User: A tryptophan sits on a loop of my target, a DUF6948 domain-containing protein, and two helices of a 90-residue minibinder lie across the surface around it.

The target sequence is: MSKITIDGVVYVPENEKPKNENGEIYSVVRTRSAGVFAGYVKERNGQEVILTEATRLWSWSGAFTLSQISIDGVQDPDNCKFALTVEEILLLEAIEIIPCTEKARKSITDVKKHEYKS

The starting binder is: DRMAEIRERFKRGEISLGEAIDRMLELLLTSPLSLEEFDYYANQIRQVVDKNGGEGRRVFLRAARRLLPRVRDEYPRGTLRLDIAQLEAQ

A model of the two together, with the target as the first chain:
Amino acid sequence: MSKITIDGVVYVPENEKPKNENGEIYSVVRTRSAGVFAGYVKERNGQEVILTEATRLWSWSGAFTLSQISIDGVQDPDNCKFALTVEEILLLEAIEIIPCTEKARKSITDVKKHEYKS
Amino acid sequence: DRMAEIRERFKRGEISLGEAIDRMLELLLTSPLSLEEFDYYANQIRQVVDKNGGEGRRVFLRAARRLLPRVRDEYPRGTLRLDIAQLEAQ
């Protein structure tokens, strides 16, 4: 693994799992009956998960599996449907929490979000 | 891939959107799928719905509402309930 040293500062590879200012890791979360979400994991208690800056991934294009989304993001962002980001949501039955790479986090957060109206 | 075959017949005009959605949902709900496979195929159906606008939403809702009472497994049932709720909110 290559690293860069500039003026005594060591820089590490971009594949490190980034944290926000609160130390929370951006993750894709599969729930038993509430769908698939992406957001920062603020708290976990058994199957209950609080996500911040969370969006529901209604449909995606440019990836097949949630594992692929968590590593490479979505390669066809214009054809994804992600819900408007909410500040915080409590998920009651998370069954998988998949930490994202920085590449995936940026990809997911850069997708245009959708507001649903009648 | 039976799901892809249904999509191609729809694209060629051999079956209607309603028939395609009915058949894709039937395959999704009756096939022995892992969680990853189920989510992949459910996403395929959502993509078809999204590409066909209001008609896609209407035919999906009709088919999904008809099938929901017959779905026994927790994960598929939860997925279907959520998708119905999401499309009704549009």

How are replacements in the binder judged?

Advisor: Structures and outcomes are both computed rather than measured, with each verdict on binding drawn from a predicted interface. Every variant is made from, and compared with, the best design so far, called the reference.

User: Take E to G at position 36. In helix 3, the binder's E36 forms a salt bridge with target R30, rests against T65 and lies near the like-charged E96. Would this variant be expected to bind less well than the reference?

Advisor: Yes, much weaker binding is predicted. The variant has no reliable placement on the target. Glycine removes the charge that pairs with R30 and tends to loosen helices, and either could contribute.

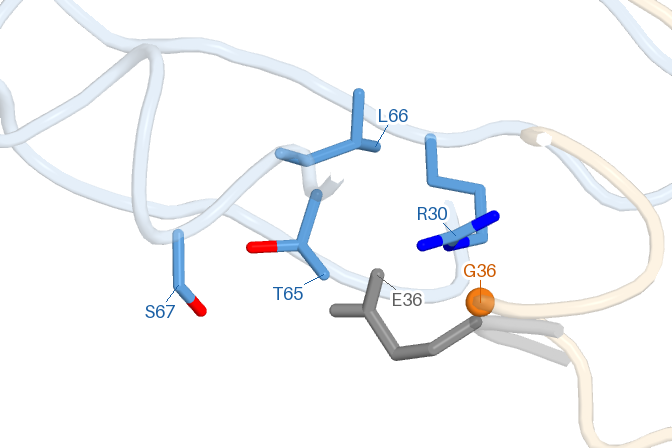
E to G at position 36, with the old side chain gray, the new residue orange, and target R30, T65, L66 and S67 blue. Dashes in these pictures mark polar contacts in a single prediction; some don't hold up in repeat predictions, and the text doesn't count them.

User: The binder's D22, in helix 2, has no consistent contact with the target. Say whether D to E at position 22 raises binding.

Advisor: It doesn't; predicted binding is flat. Glutamate finds no partner either, and keeping the same charge away from the interface presumably changes little.

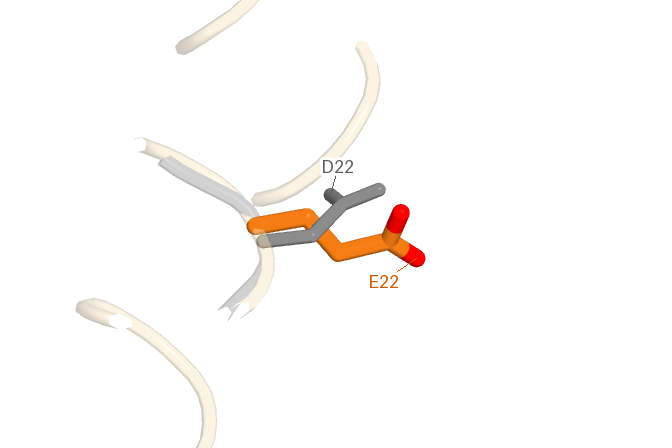
D to E at position 22, with no target residue near enough to draw.

User: The binder's L35, in helix 3, leans on target R30. Predict the consequence of L to P at position 35 for target engagement.

Advisor: Probably weaker engagement. No dependable bound arrangement emerges. Proline lacks the backbone hydrogen bond donor that helices use and restricts backbone shape, so it may disturb the stretch facing R30.

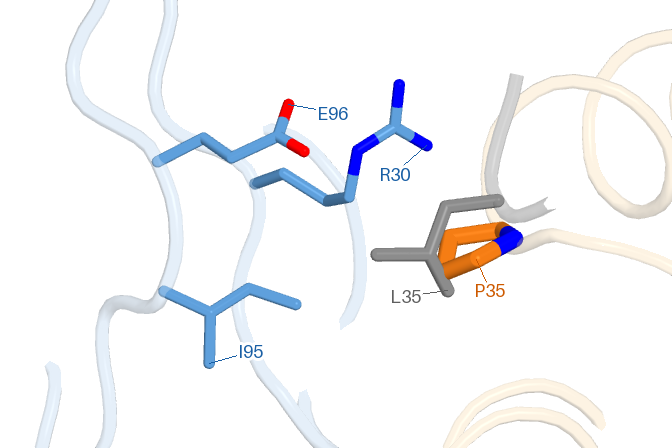
L to P at position 35, beside target R30, I95 and E96.

User: Suppose someone changes that same leucine against target R30 differently, L to E at position 35. Would that be an upgrade for binding?

Advisor: No, a predicted downgrade, again with the binder's placement uncertain. An acid might seem to suit an arginine, but target I95 and E96 are also nearby. Glutamate may give up nonpolar packing while being repelled by E96.

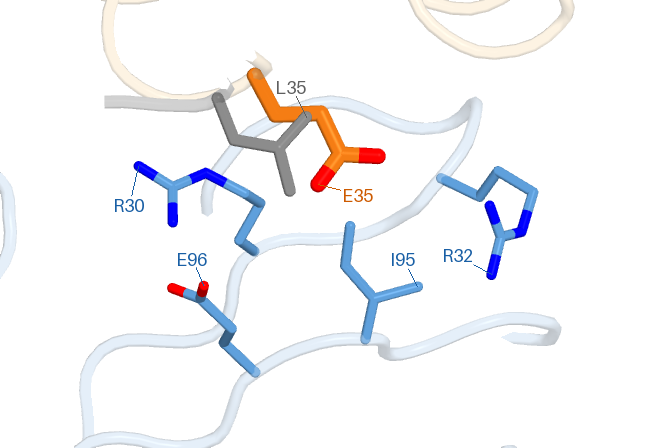
L to E at position 35, beside target R30, R32, I95 and E96.

User: In helix 5, the binder's D83 makes a salt bridge with target R56 and touches the loop tryptophan, W58. Would poorer binding be expected from D to Q at position 83?

Advisor: Yes, far weaker binding is expected. The modelled complex is too uncertain to supply new contacts. Losing the charge opposite R56 may matter in this design, or the longer side chain may fit badly beside W58.

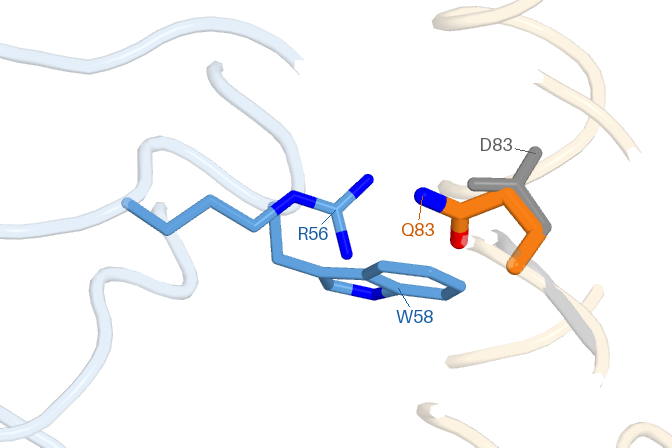
D to Q at position 83, with the variant laid onto the earlier design's pose near target R56 and W58.

User: The binder's L67, in helix 4, makes no lasting target contact. Say whether L to F at position 67 raises binding.

Advisor: It doesn't; computed binding stays about level. The ring also stays off the target, so it likely has nothing to add. The starting design remains the reference.

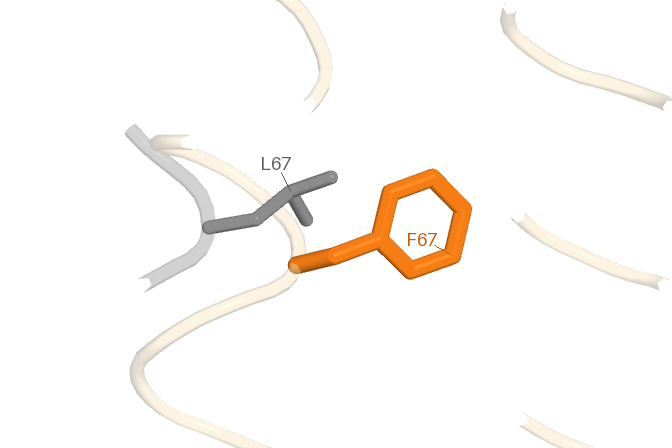
L to F at position 67, with no target residue within drawing range.

User: The binder's D50, in helix 3, hydrogen bonds to target W58 and S59. Predict the consequence of D to V at position 50.

Advisor: Probably much stronger engagement, and this variant becomes the reference. Valine nestles against target W58 and K81. Binder N43 gains a hydrogen bond to target S59, binder Q86 meets target Y116, and binder R46 is no longer close to the like-charged target R56. Binder D83 loses its salt bridge to R56 and exchanges packing against W58 for a hydrogen bond to it. A nonpolar side chain plausibly suits the tryptophan ring and lysine's hydrocarbon stem better than an acid, which is costly to take out of water.

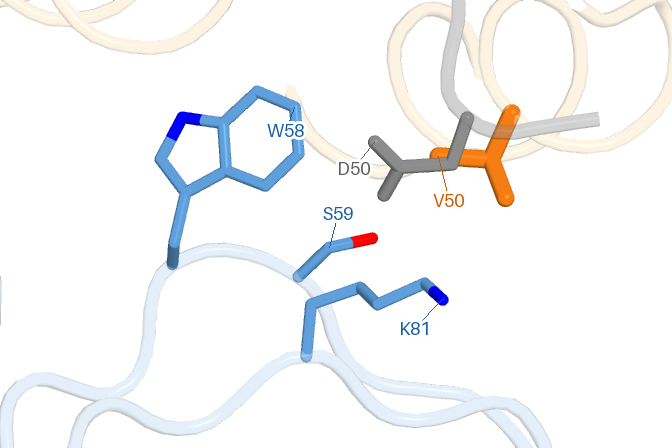
D to V at position 50, beside target W58, S59 and K81.

User: In this reference, binder E74 in helix 5 lies along target R32 and forms a salt bridge with it, close to the target's acidic E93. Would E to R at position 74 be an upgrade?

Advisor: Yes, a predicted upgrade, and it is carried forward. Arginine still lies along R32, despite their shared charge, and now forms a salt bridge with E93. Pairing with E93 apparently outweighs the repulsion, perhaps because a long side chain can steer its charged tip while its stem stays packed.

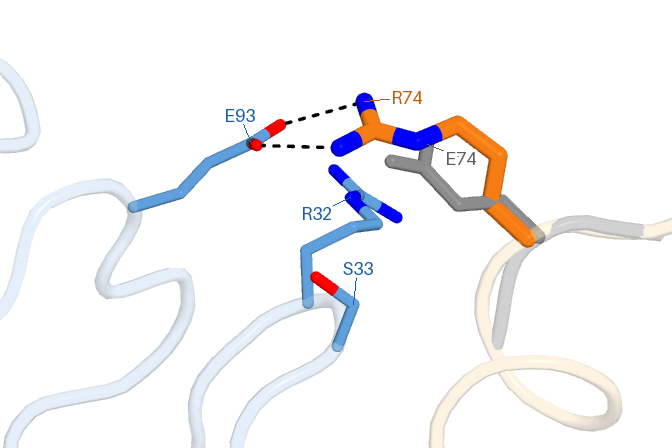
E to R at position 74, beside target R32, S33 and E93.

User: Return to binder L35, resting on target R30. Would weaker binding be expected with L to Y at position 35?

Advisor: No, comparable binding is predicted. Tyrosine contacts target R30 and I95 and hydrogen bonds to R32, while binder E36 gains a hydrogen bond to target S67. The ring seems an adequate substitute for leucine's nonpolar bulk, but the extra contacts bring no clear benefit, so leucine stays.

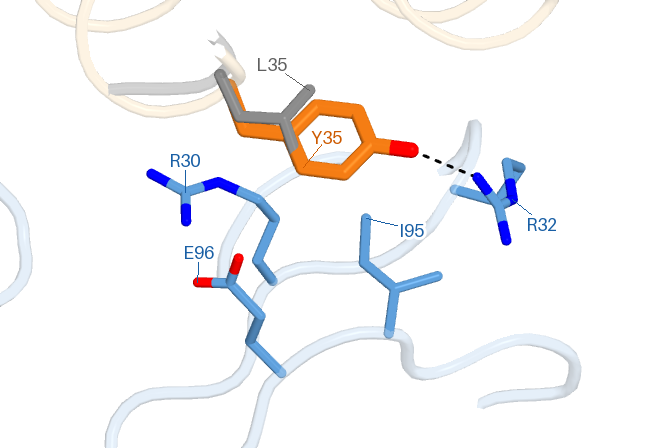
L to Y at position 35, beside target R30, R32, I95 and E96.

User: Binder Q47, in helix 3, hydrogen bonds to target S59 and the backbone of N79. Say whether Q to Y at position 47 raises binding.

Advisor: It doesn't; it lowers predicted binding sharply. Tyrosine holds no regular contact with the target. Binder V50 loses target K81, and binder L82 shifts from target R56 and W58 to A34. In this reference, losing glutamine's hydrogen bonds may unsettle the packing around the tryptophan.

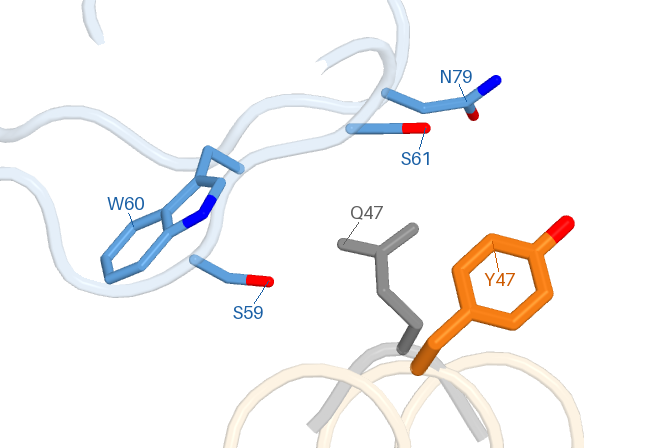
Q to Y at position 47, beside target S59, W60, S61 and N79.

User: Binder E36 now pairs with target R30, touches T65 and hydrogen bonds to the backbone of L66. Predict the consequence of E to D at position 36.

Advisor: Probably stronger engagement, making this the new reference. Aspartate keeps those same interactions. Elsewhere, binder Q47 loses its hydrogen bond to target S59, and binder V50 and Y75 lose contact with target K81 and I95, respectively. The contacts don't explain the gain, although a shorter acid may sacrifice less freedom on binding.

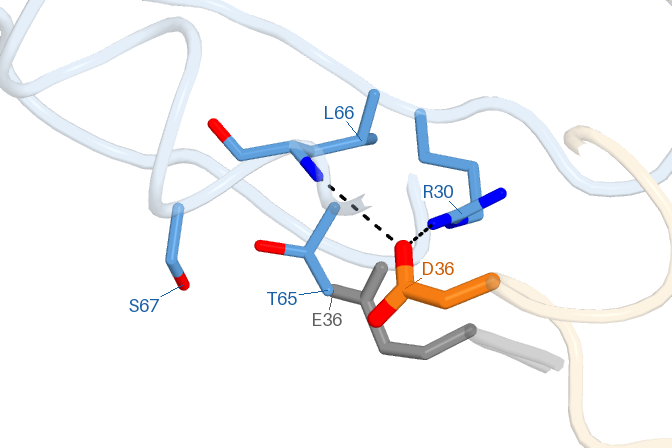
E to D at position 36, beside target R30, T65, L66 and S67.

User: With that replacement in place, binder Q47 only grazes target W60 and S61. Suppose someone tries Q to Y at position 47 here. Would that be an upgrade?

Advisor: No, more of a wash in the predictions, and glutamine stays. Tyrosine settles against target N79. The replacement that is so costly in the previous reference is probably tolerated here because glutamine no longer has hydrogen bonds to lose.

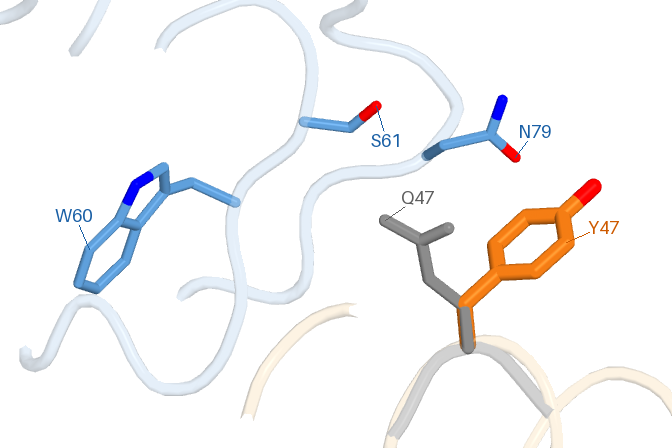
Q to Y at position 47, beside target W60, S61 and N79.

User: Binder V50 sits against target W58. Would the variant with V to T at position 50 be expected to bind less well than the reference?

Advisor: Yes, weaker binding is predicted. Threonine hydrogen bonds to target K81 instead of packing against W58. Binder N43 loses its hydrogen bond to target S59 and its packing against W60, binder R46 loses its bond to the W58 backbone, and binder L82 picks up target A34. Since threonine is close to valine in shape, its polar hydroxyl is the likely cause.

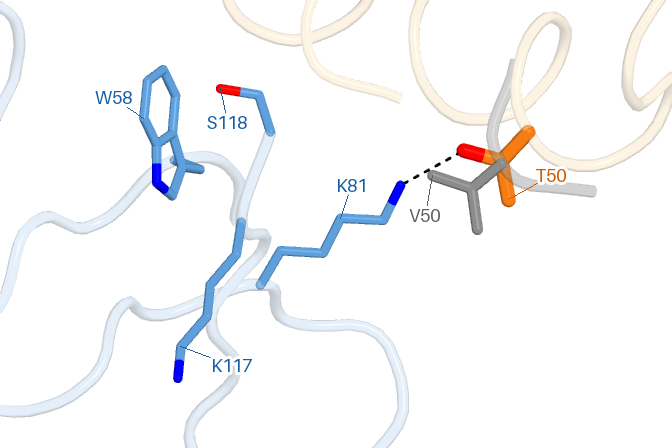
V to T at position 50, beside target W58, K81, K117 and S118.

User: Binder R46, in helix 3, hydrogen bonds to the backbone of target W58 and lies across W58 and S59. Say whether R to Y at position 46 raises binding.

Advisor: It doesn't; expected binding falls steeply. The variant cannot be placed on the target with any certainty. A rigid ring probably cannot reproduce the way arginine stretches along the loop and donates a hydrogen bond to its backbone.

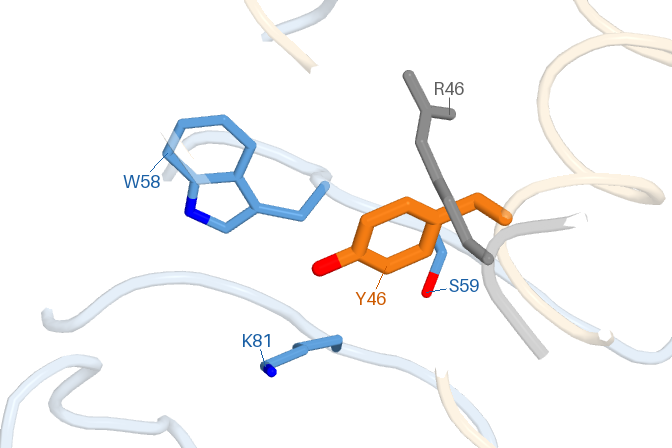
R to Y at position 46, beside target W58, S59 and K81.

User: Binder L82, in helix 5, presses against target R56 and W58. Predict the consequence of L to Q at position 82.

Advisor: Probably weaker engagement. Glutamine contacts target A34 instead. Binder Q86 gains a hydrogen bond to target R56, while binder N43 stops packing against target W60. The new polar contact seemingly fails to repay the loss of leucine's nonpolar cover over R56 and W58.

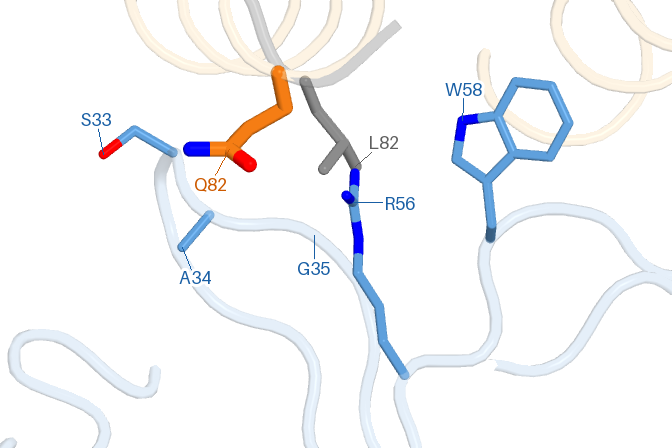
L to Q at position 82, beside target S33, A34, G35, R56 and W58.

User: Suppose someone enlarges the binder valine that touches target W58, with V to I at position 50. Would that be an upgrade?

Advisor: No, the predictions make it a wash, so valine stays. Isoleucine leans on target K81 rather than W58, and binder Q47 regains hydrogen bonds to target S59 and the N79 backbone. Taken with aspartate and threonine, this suggests that being nonpolar matters more here than the exact packing partner.

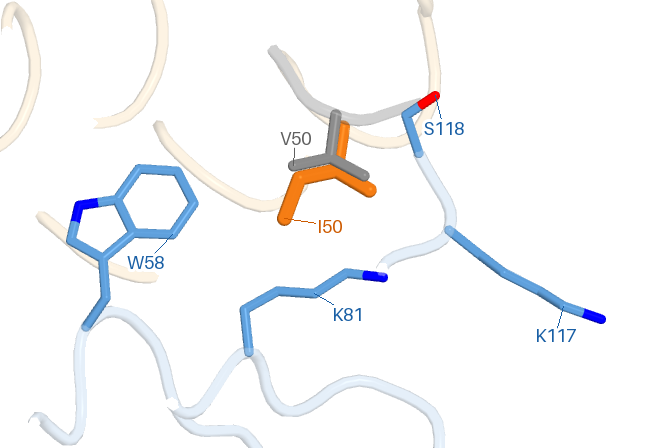
V to I at position 50, beside target W58, K81, K117 and S118.

User: Binder Q90, at the end of the chain, just brushes target K117 and S118. Would poorer binding be expected from Q to K at position 90?

Advisor: No, comparable binding is expected, and the reference is unchanged. Lysine keeps no stable contact with the target, so this peripheral position probably contributes little.

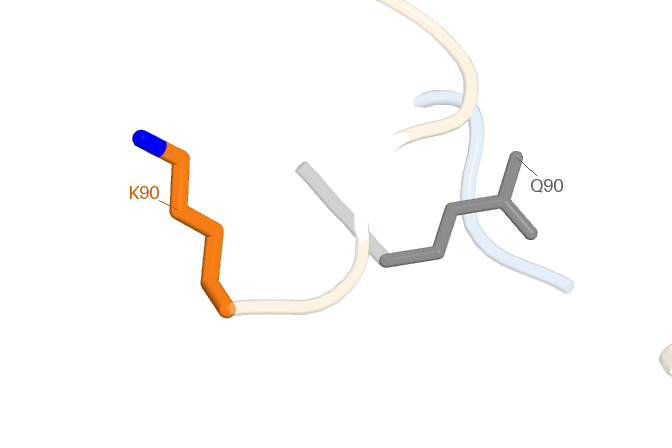
Q to K at position 90, with the old binder laid onto the new pose and no target residue close enough to draw.

User: Consider binder R46 again, lying over target W58 and S59 and bonded to the W58 backbone. Say whether R to N at position 46 raises binding.

Advisor: It doesn't; it greatly lowers modelled binding. Asparagine scarcely reaches target S59. Binder N43 loses its hydrogen bond to S59 and its packing against target W60, and binder L82 trades target R56 for A34. Asparagine can donate hydrogen bonds but looks too short. Together with tyrosine, it suggests a need for arginine's flexible reach, and possibly its charge.

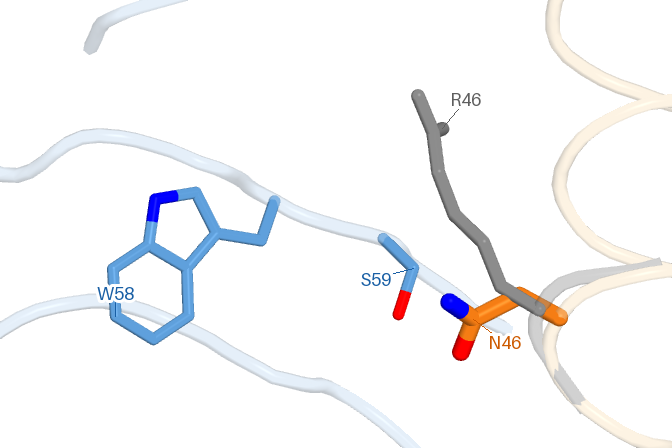
R to N at position 46, beside target W58 and S59.

User: Which design comes out best overall?

Advisor: The one carrying D to V at position 50, E to R at position 74 and E to D at position 36. It is predicted to bind far better than the start, and its interface is modelled with confidence.

Its sequence is: DRMAEIRERFKRGEISLGEAIDRMLELLLTSPLSLDEFDYYANQIRQVVVKNGGEGRRVFLRAARRLLPRVRDRYPRGTLRLDIAQLEAQ

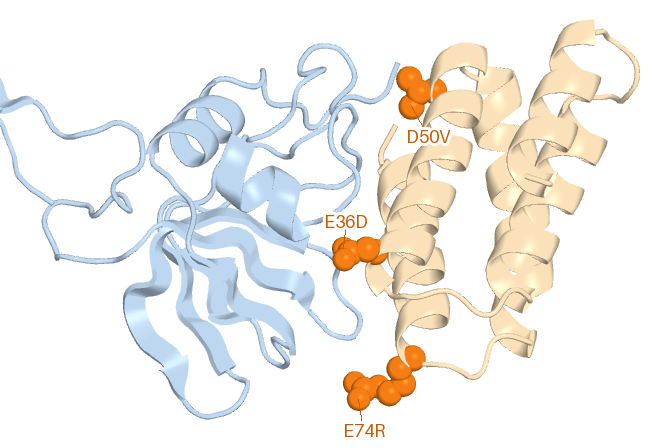
The whole final complex, with the target pale blue, the binder pale orange and the side chains that differ from the start as orange spheres.

User: What does this target want from a binder?

Advisor: The predictions favor close packing around target W58 from helices 3 and 5. On the binder, that means arginine at 46 to reach the loop backbone, nonpolar valine or isoleucine at 50, and leucine at 82. Aspartate is preferred to glutamine at 83, though that comparison comes only from the starting design.

Around target R30, they favor an acid at binder position 36, aspartate over glutamate, with leucine or tyrosine at 35. Nearby, arginine at binder position 74 pairs with target E93. Binder D39 and Y75 also hold target R30, while binder Y40, N43 and Q86 meet target F64, W60 and W58, respectively, but no variant tests these binder positions.

The predictions argue against glycine at 36, proline or glutamate at 35, tyrosine or asparagine at 46, and the polar side chains tried at 50 and 82. Tyrosine at 47 is neutral at best, and costly where glutamine is hydrogen bonded. The replacements at 22, 67 and 90, away from the interface or at its edge, make little predicted difference.